# Fitting a minibinder to a deoxyribonucleoside regulator

How can a small helical protein cover a hydrophobic surface while accommodating the charges around it? This site on the deoxyribonucleoside regulator from Bacillota mixes prolines, aliphatic side chains and a methionine with aspartates, an arginine and a histidine.

Target sequence: MDKQKEQLSVEVARLYYQADLGQQEIATRLGVSRPTVSRLLQNAKTKGYVKIEVQDPFSNLTELAVALKEKYQLKNVTVAFSQTNDYSEITKQISQSAAEYLEEIIHDGDILGVSWGTTMYKIAQKLAPLKAEIKVVQLKGGVSHSDVNTYAAETLALFGAAYDTAPVSLPLPVVLDNPLAKQMVEADRHIKNIIELGKKANIAIFTVGTVRDEALLFRLGYFSDQEKARLKEKAVGDICSRFFTIDGEIADEKMDERTIGINLQELKQKETAILVAGGERKIKAIHGALRGGYANHFITDQFTAKQLLEQNFIN

Starting 64-residue binder: MNLKDLLDETFEILDIYFNYFGDDSLVKTWLKFIRQLFESGSVDEKEFEEFKKKLEEFRRKRRR

This is the structural model for those sequences.
């Protein structure tokens, strides 16, 4: 064993890998040729003085998807690559992945139920045209009680344009103040037919909302400050404006009775119910939705996937 | 029951409904409903007639 050569191999490896010096700089400093530096670096790798590991973030996506599928007993999981753990970047990537997934799974004769919100609007903006003959139906009400736009009409219009169909709107508020008014509206033949089409939809695609003050649903004028406070205490999120706990149970039964559109049990029965959601702010809402069984297909990013797999939801 | 609050919400919904569907199906449903409330004793004759009158006025203003 040439002790001088081995010591020099270690020193060259420190200068190259830890000090970030170029091989010519190392050669000059140590009084050797550049080819000698290269050979010493190769000797350091061969002798195990240096170990090189390549972390491939793209290969990890499949493992995360399999783990989520097992944890939540889902039919399908897609984990999109996001460059950062920023909500805007995550939403961009999962929306693109959702649009591509719809293109893969939609066939002639399908009925597609859609929700609305910022994520749904971004999905709709990324849709590619299809030639399949399908129906598109709005799953929840979309008329705001405030000057804040739901973008429900715009979202449906984009789905209709992409899929060459006249989408079926549900032109009502999400929640009514009076239970008798809700009961009578649901008895109307036009409204009843729209809700029944949503129940017949074999594919549903939606997101989760949160109970944060900035949540779109809280800015639409449906809820009093007292109602918002109760929802923040009991709920972790909503699907189609129906609020649930961390364990996936209905958070407020009286409010749920006043909510128009598809209910959570009907989503639970669908063959394909697709949740598109990601971001640190949505972790508890996603967990509650998946624990409740309201989606059997899930599209997210790798940062969200890791947090869902690592966190213990004891609350 | 607060009939004023119910009435206010009713006409907001009826306006949205008519603008979208262009027919009076929901008005007819509401007329049947308030008659049932009167017959059960849940509203008195004065309340029933006021509610009915406002529904009929809405219906007339929306006819061609």
């Amino acid at each position: 064993m040439d002790k001088q050569k081995e010591q020099l191999s270690v020193e060259v490896a420190r200068l190259y890998y830890q000090a970030d010096l170029g091989q010519q700089e190392i050669a000059t400093r140590l009084g050797v040729s550049r080819p000698t530096v290269s050979r010493l670096l190769q000797n350091a790798k061969t002798k195990g003085y240096v170990k090189i590991e390549v972390q491939d973030p793209f290969s990890n996506l499949t493992e995360l998807a399999v783990a989520l599928k097992e944890k939540y007993q889902l039919k399908n999981v897609t984990v999109a690559f996001s460059q950062t753990n920023d909500y805007s970047e995550i939403t961009k990537q999962i929306s693109q992945s959702a649009a591509e997934y719809l293109e893969e799974i939609i066939h002639d004769g399908d009925i597609l139920g859609v929700s609305w919100g910022t994520t749904m609007y971004k999905i709709a903006q990324k849709l590619a045209p299809l030639k399949a003959e399908i129906k598109v139906v709005q799953l929840k009400g979309g008329v705001s009680h405030s000057d804040v736009n739901t973008y429900a009409a715009e979202t449906l219009a984009l789905f209709g344009a992409a899929y060459d169909t006249a989408p079926v709107s549900l032109p009502l508020p999400v929640v009514l103040d009076n239970p008798l008014a809700k009961q009578m509206v649901e008895a109307d033949r036009h409204i009843k037919n729209i809700i029944e089409l949503g129940k017949k939809a074999n594919i549903a695609i939606f997101t989760v909302g949160t109970v944060r003050d900035e949540a779109l649903l809280f800015r639409l004028g449906y809820f009093s400050d007292q109602e918002k406070a109760r929802l923040k205490e009991k709920a972790v999120g909503d699907i189609c404006s129906r609020f649930f706990t961390i364990d996936g149970e209905i958070a407020d039964e009286k409010m749920d009775e006043r909510t128009i559109g598809i209910n959570l049990q009907e989503l639970k029965q669908k063959e394909t119910a697709i949740l598109v959601a990601g971001g640190e702010r949505k972790i508890k809402a996603i967990h509650g939705a998946l624990r409740g069984g309201y989606a059997n297909h899930f599209i997210t990013d790798q940062f969200t996937a890791k947090q869902l797999l690592e966190q213990n939801f004891i609350n | 029951m607060n009939l004023k609050d119910l009435l206010d919400e009713t006409f907001e919904i009826l306006d949205i409904y008519f603008n979208y569907f262009g027919d009076d199906s929901l008005v007819k449903t509401w007329l049947k409903f308030i008659r049932q409330l009167f017959e059960s004793g849940s509203v008195d004759e004065k309340e029933f007639e006021e509610f009915k009158k406002k529904l009929e006025e809405f219906r007339r203003k929306r006819r061609r």

All structures and outcomes here are computed predictions, and no binding was measured. Each step mutates the parent, meaning the best design so far, which changes only when a variant improves on it.

## Step 1: Glu9→Pro

If built, would this variant be expected to bind better than the parent?

Result: Probably not; it is predicted to fall short. In binder helix 1, Glu9 rests against target Leu176 and Asp177 and hydrogen-bonds to the backbone of Asp177 and Asn178. Proline keeps no lasting contact and may also strain the helix.

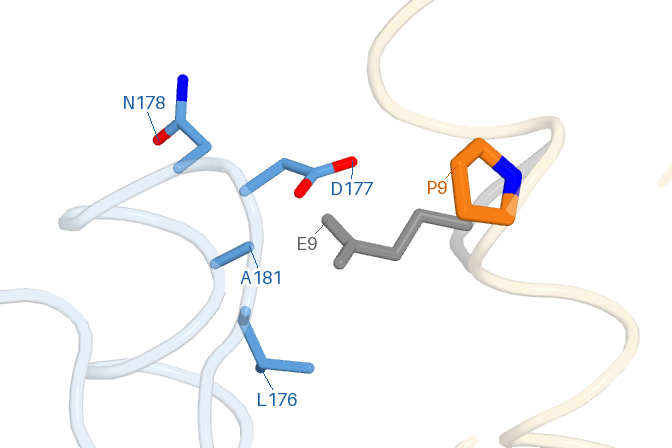
Glu9→Pro beside target Leu176, Asp177 and Asn178, with the old side chain gray, the new one orange and target residues blue. Each close-up shows one of several predicted models, with close polar atoms joined by dashes; the text goes by what most predictions agree on, which may be fewer bonds.

## Step 2: Phe21→Ile + Phe33→Leu

Is this pair predicted to enhance affinity, reduce it or leave it unchanged?

Result: Affinity-reducing, in the model. Binder Phe21 spans target Pro171, His190, Ile191 and Ile194, whereas isoleucine reaches only His190. The salt bridge from binder Asp23 to target Arg189 also disappears. Leucine at 33 still meets target Leu180 and Met184, so position 21 is the likelier cause, though it is not isolated.

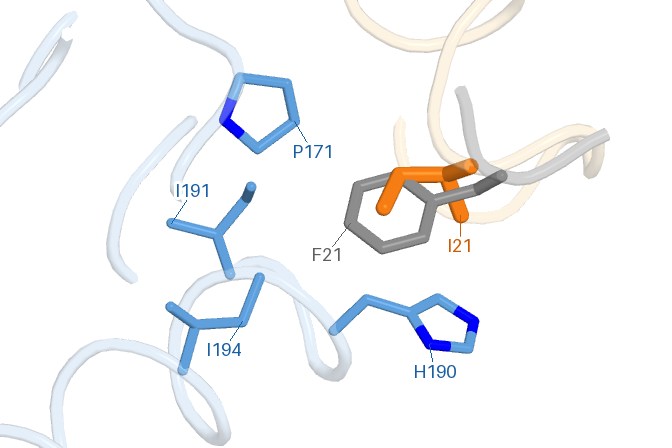
Phe21→Ile beside target Pro171, His190, Ile191 and Ile194.

## Step 3: Glu9→Arg

Which is expected, a stronger binder than the parent or a weaker one?

Result: A weaker one is predicted. Arginine replaces a like-charge pairing with a salt bridge to target Asp177 and touches target His145. However, it gives up glutamate's backbone hydrogen bonds and its contact with target Leu176, which apparently matter more.

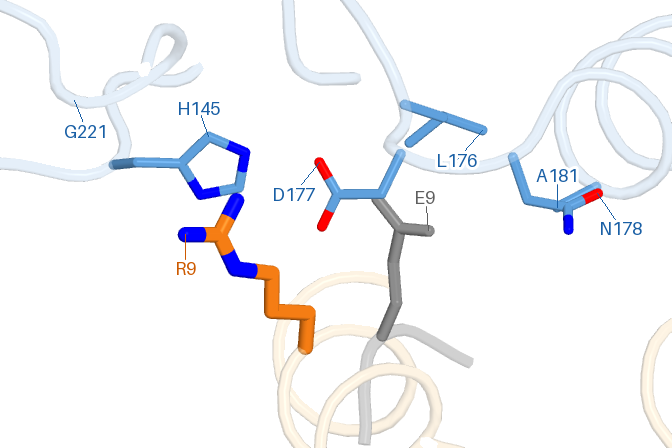
Glu9→Arg with target His145, Leu176, Asp177 and Asn178.

## Step 4: Tyr17→His + Trp30→Phe

Would these mutations strengthen the modelled grip?

Result: Yes, predicted binding strengthens, and this variant becomes the parent. Binder His17 keeps the hydrogen bond to target Asp188 while releasing His190 and Ile191. In binder helix 2, Phe30 keeps target Met184 and trades Ala181 for Val185. Binder Leu6 and Thr29 gain target Ala181 and Ala187, respectively. Smaller rings may let the helices settle better, but neither mutation can be credited alone.

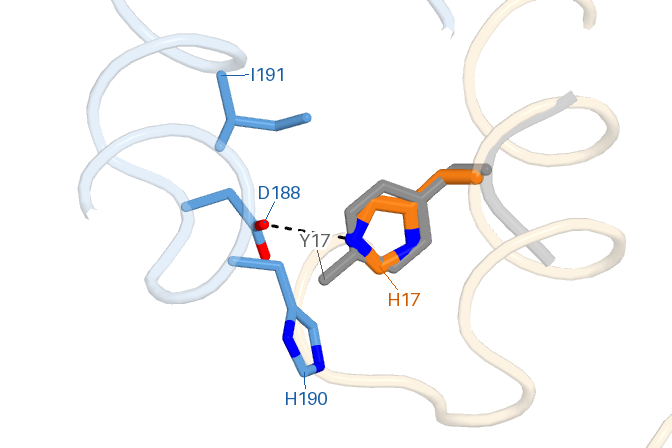
Tyr17→His beside target Asp188, His190 and Ile191.

## Step 5: Leu6→Phe + Tyr20→Glu

Is this variant predicted to be the better binder?

Result: No, it is predicted far worse. Early in binder helix 1, Phe6 loses leucine's contact with target Met184. At the other end, Glu20 keeps target Pro171 but loses Ser169. A charged group may cover proline poorly compared with a ring, although either mutation could be responsible.

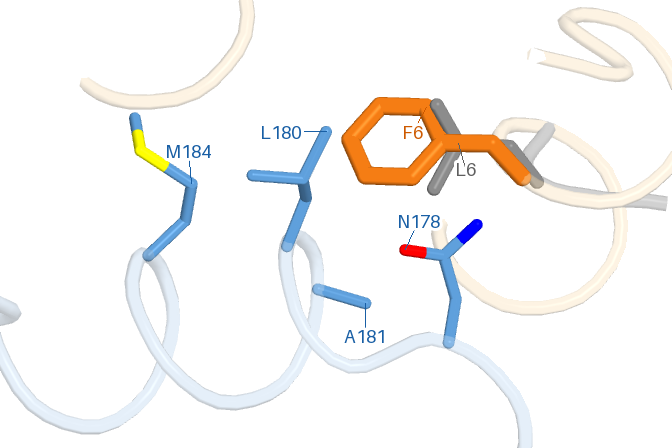
Leu6→Phe with target Asn178, Leu180, Ala181 and Met184.

## Step 6: Phe21→Pro + Phe30→Tyr

Would this variant, once made, be expected to outdo the parent?

Result: Probably not; it is predicted to fall far short. The model cannot place it reliably, so its contacts are unknown. Proline removes the ring lying against target Pro171, His190, Ile191 and Ile194, while tyrosine adds a hydroxyl near nonpolar target Met184 and Val185. Either could be costly.

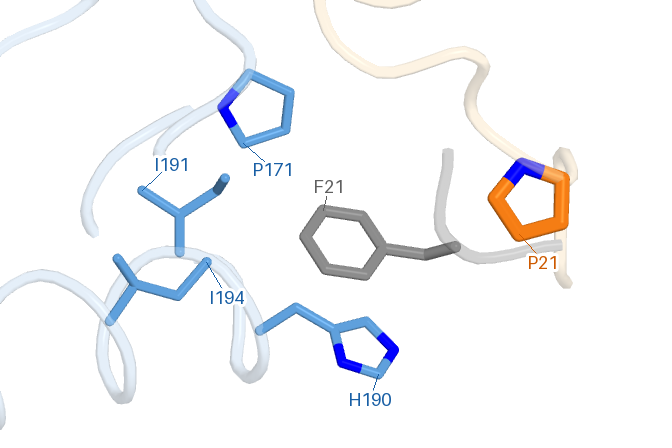
Phe21→Pro, laid onto the parent's pose, with target Pro171, His190, Ile191 and Ile194.

## Step 7: Thr10→Leu

Should this mutation be classed as affinity-enhancing, affinity-reducing or neutral?

Result: Affinity-enhancing, by prediction, and it is carried forward. In binder helix 1, Thr10 only grazes target Ala181 and Met184, whereas leucine sits against both. The longer, nonpolar side chain probably fills space that threonine leaves open.

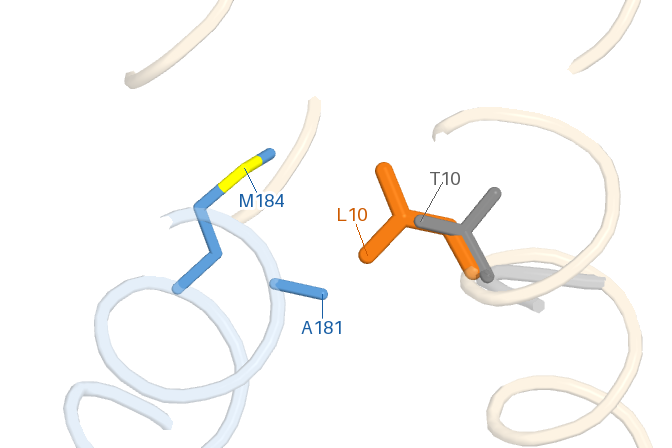
Thr10→Leu beside target Ala181 and Met184.

## Step 8: Phe30→Arg

Does the model describe a stronger binder or a weaker one?

Result: A far weaker one is predicted, with no dependable binding arrangement. Binder Phe30 covers target Met184 and Val185. Arginine would bring a charge onto this hydrophobic patch, a plausible reason for the loss.

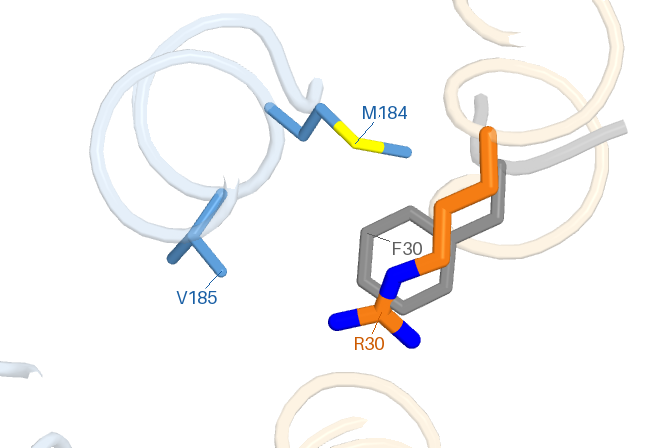
Phe30→Arg beside target Met184 and Val185.

## Step 9: Glu9→Tyr + Phe33→Met

Would this pair tighten the computed hold on the target?

Result: No, the predicted hold weakens. Binder Tyr9 hydrogen-bonds to target His145 but loses the bonds to the backbone of Asp177 and Asn178. Binder Met33 keeps target Met184 and loses Leu180. The missing backbone bonds echo steps 1 and 3, though both mutations may contribute.

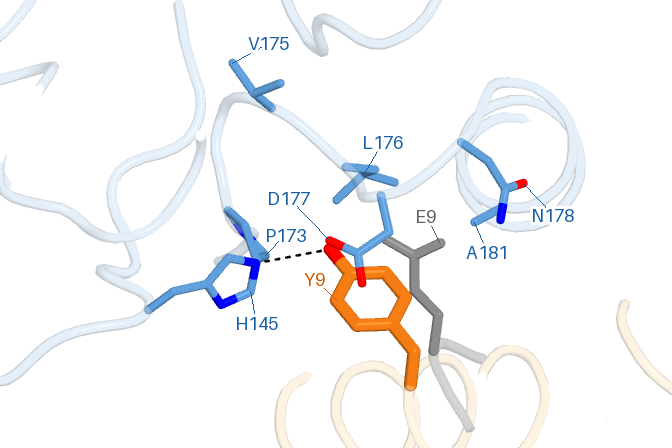
Glu9→Tyr with target His145, Leu176, Asp177 and Asn178.

## Step 10: Ile13→Leu + Tyr20→His

Does the prediction favor this variant over the parent?

Result: Yes, it is predicted better, and both mutations are kept. Binder Leu13 touches target Pro173, Leu176 and Val185, just as isoleucine does. Binder His20 stays against target Pro171 and adds a hydrogen bond to Ser169. Binder Glu9 and Leu26 gain target Ala181 and Val185, respectively. The new bond, subtly improved packing or both could explain the gain.

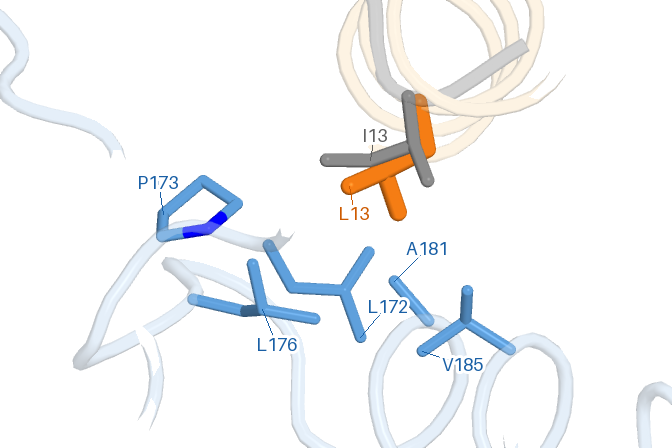
Ile13→Leu among target Pro173, Leu176 and Val185.

## Step 11: Val43→Ile + Phe51→Tyr

If built, would this variant be expected to beat the parent?

Result: Probably not; its predicted binding falls short. Binder positions 43, in a loop, and 51, in helix 3, make no sustained target contact before or after. Binder Phe33 loses target Gln183, but the contacts offer no direct explanation.

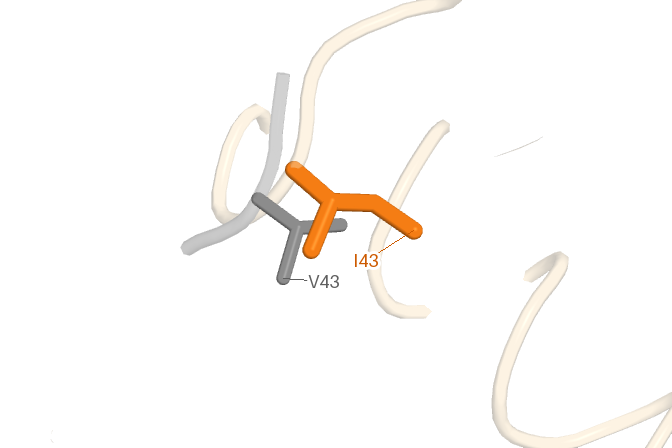
Val43→Ile, with no target residue near enough to draw.

## Step 12: Asp23→Pro

Is the expected effect on affinity enhancing, reducing or neutral?

Result: Strongly reducing, in the model. From a binder loop, Asp23 forms a salt bridge with target Arg189 and a hydrogen bond with His190. Proline makes neither, and binder His17 also loses target Asp188. A new bond from binder Thr29 to that aspartate apparently cannot compensate.

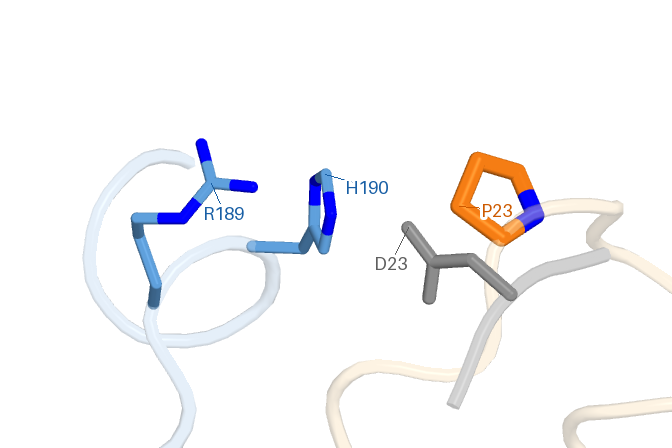
Asp23→Pro beside target Arg189 and His190.

## Step 13: Glu9→Val + Phe30→Trp

Is this variant modelled as a stronger binder or a weaker one?

Result: A much weaker one is predicted. Binder Val9 merely brushes target Ala181, and its side chain cannot form glutamate's hydrogen bonds. Binder Trp30 adds target Ala181 while keeping Met184, but other contacts disappear, including binder Leu6 with target Asn178. Both the lost bonds and the bulkier ring may matter.

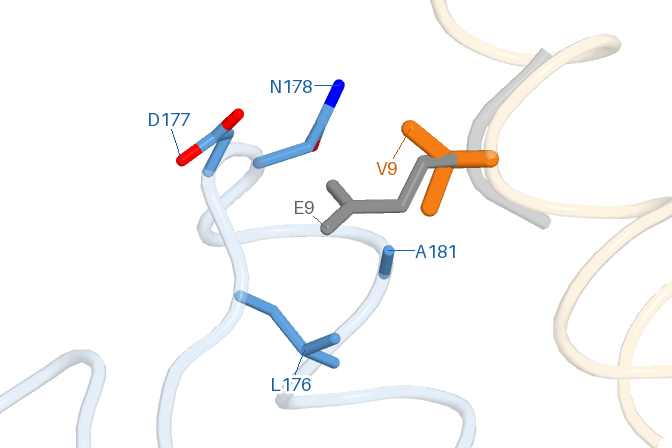
Glu9→Val with target Leu176, Asp177, Asn178 and Ala181.

## Step 14: Leu26→Phe

Would this mutation strengthen the modelled grip?

Result: No, predicted binding weakens. In binder helix 2, Phe26 retains leucine's contacts with target Val185 and Asp188 and adds Met184. However, binder Phe33 loses target Gln183 and Ala187, suggesting that the larger side chain nudges the helix out of place.

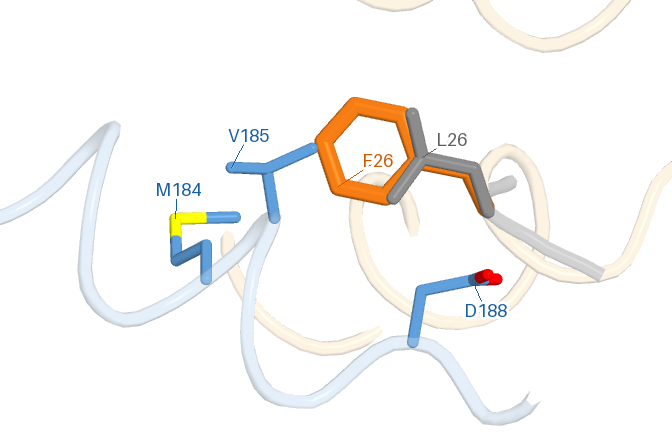
Leu26→Phe beside target Met184, Val185 and Asp188.

## Step 15: Leu10→Phe + Phe21→Asp

Is this variant predicted to bind better than the parent?

Result: No, it is predicted far worse, and its placement is uncertain. Phenylalanine may crowd target Ala181 and Met184, where leucine fits. Aspartate replaces a ring with a charge near target Ile191 and Ile194. The two effects cannot be separated.

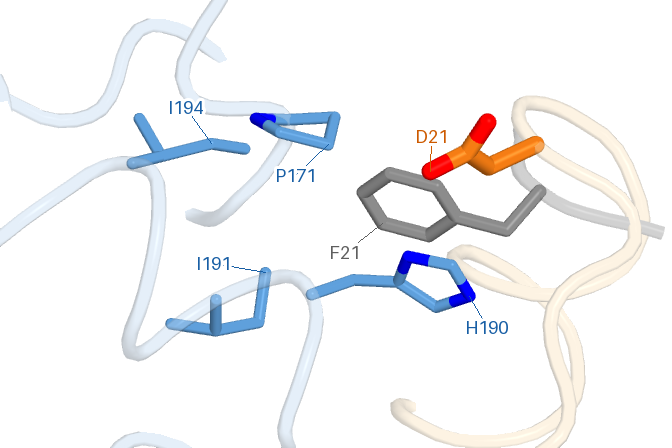
Phe21→Asp, laid onto the parent's pose, with target Pro171, His190, Ile191 and Ile194.

## What the target wants

The best design comes from step 10 and is predicted to bind far better than the start. It carries Thr10→Leu + Ile13→Leu + Tyr17→His + Tyr20→His + Trp30→Phe.

Final sequence: MNLKDLLDELFELLDIHFNHFGDDSLVKTFLKFIRQLFESGSVDEKEFEEFKKKLEEFRRKRRR

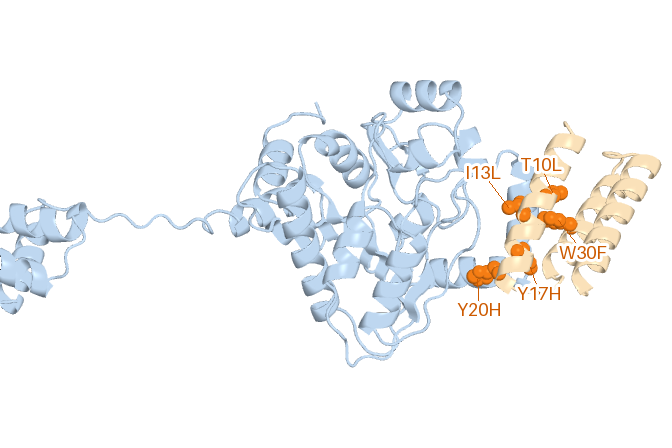
The final complex, with the target pale blue, the binder pale orange and side chains that differ from the start as orange spheres.

The predictions favor a closely fitted hydrophobic face on the binder. Leucines at 10, 13 and 26 and phenylalanines at 30 and 33 cover the surface around target Met184 and Val185, while binder Phe21 covers target Pro171, Ile191 and Ile194. Among the retained mutations, only Thr10→Leu shows its benefit in isolation.

Around this face, the predictions favor specific polar partners: binder Glu9 for the target backbone at Asp177 and Asn178, binder Asp23 for target Arg189 and His190, and binder histidines at 17 and 20 for target Asp188 and Ser169, respectively.

They disfavor charge on the hydrophobic patches, extra bulk at binder position 26, proline in place of contacting residues, and giving up the hydrogen bonds of binder Glu9, even for a salt bridge.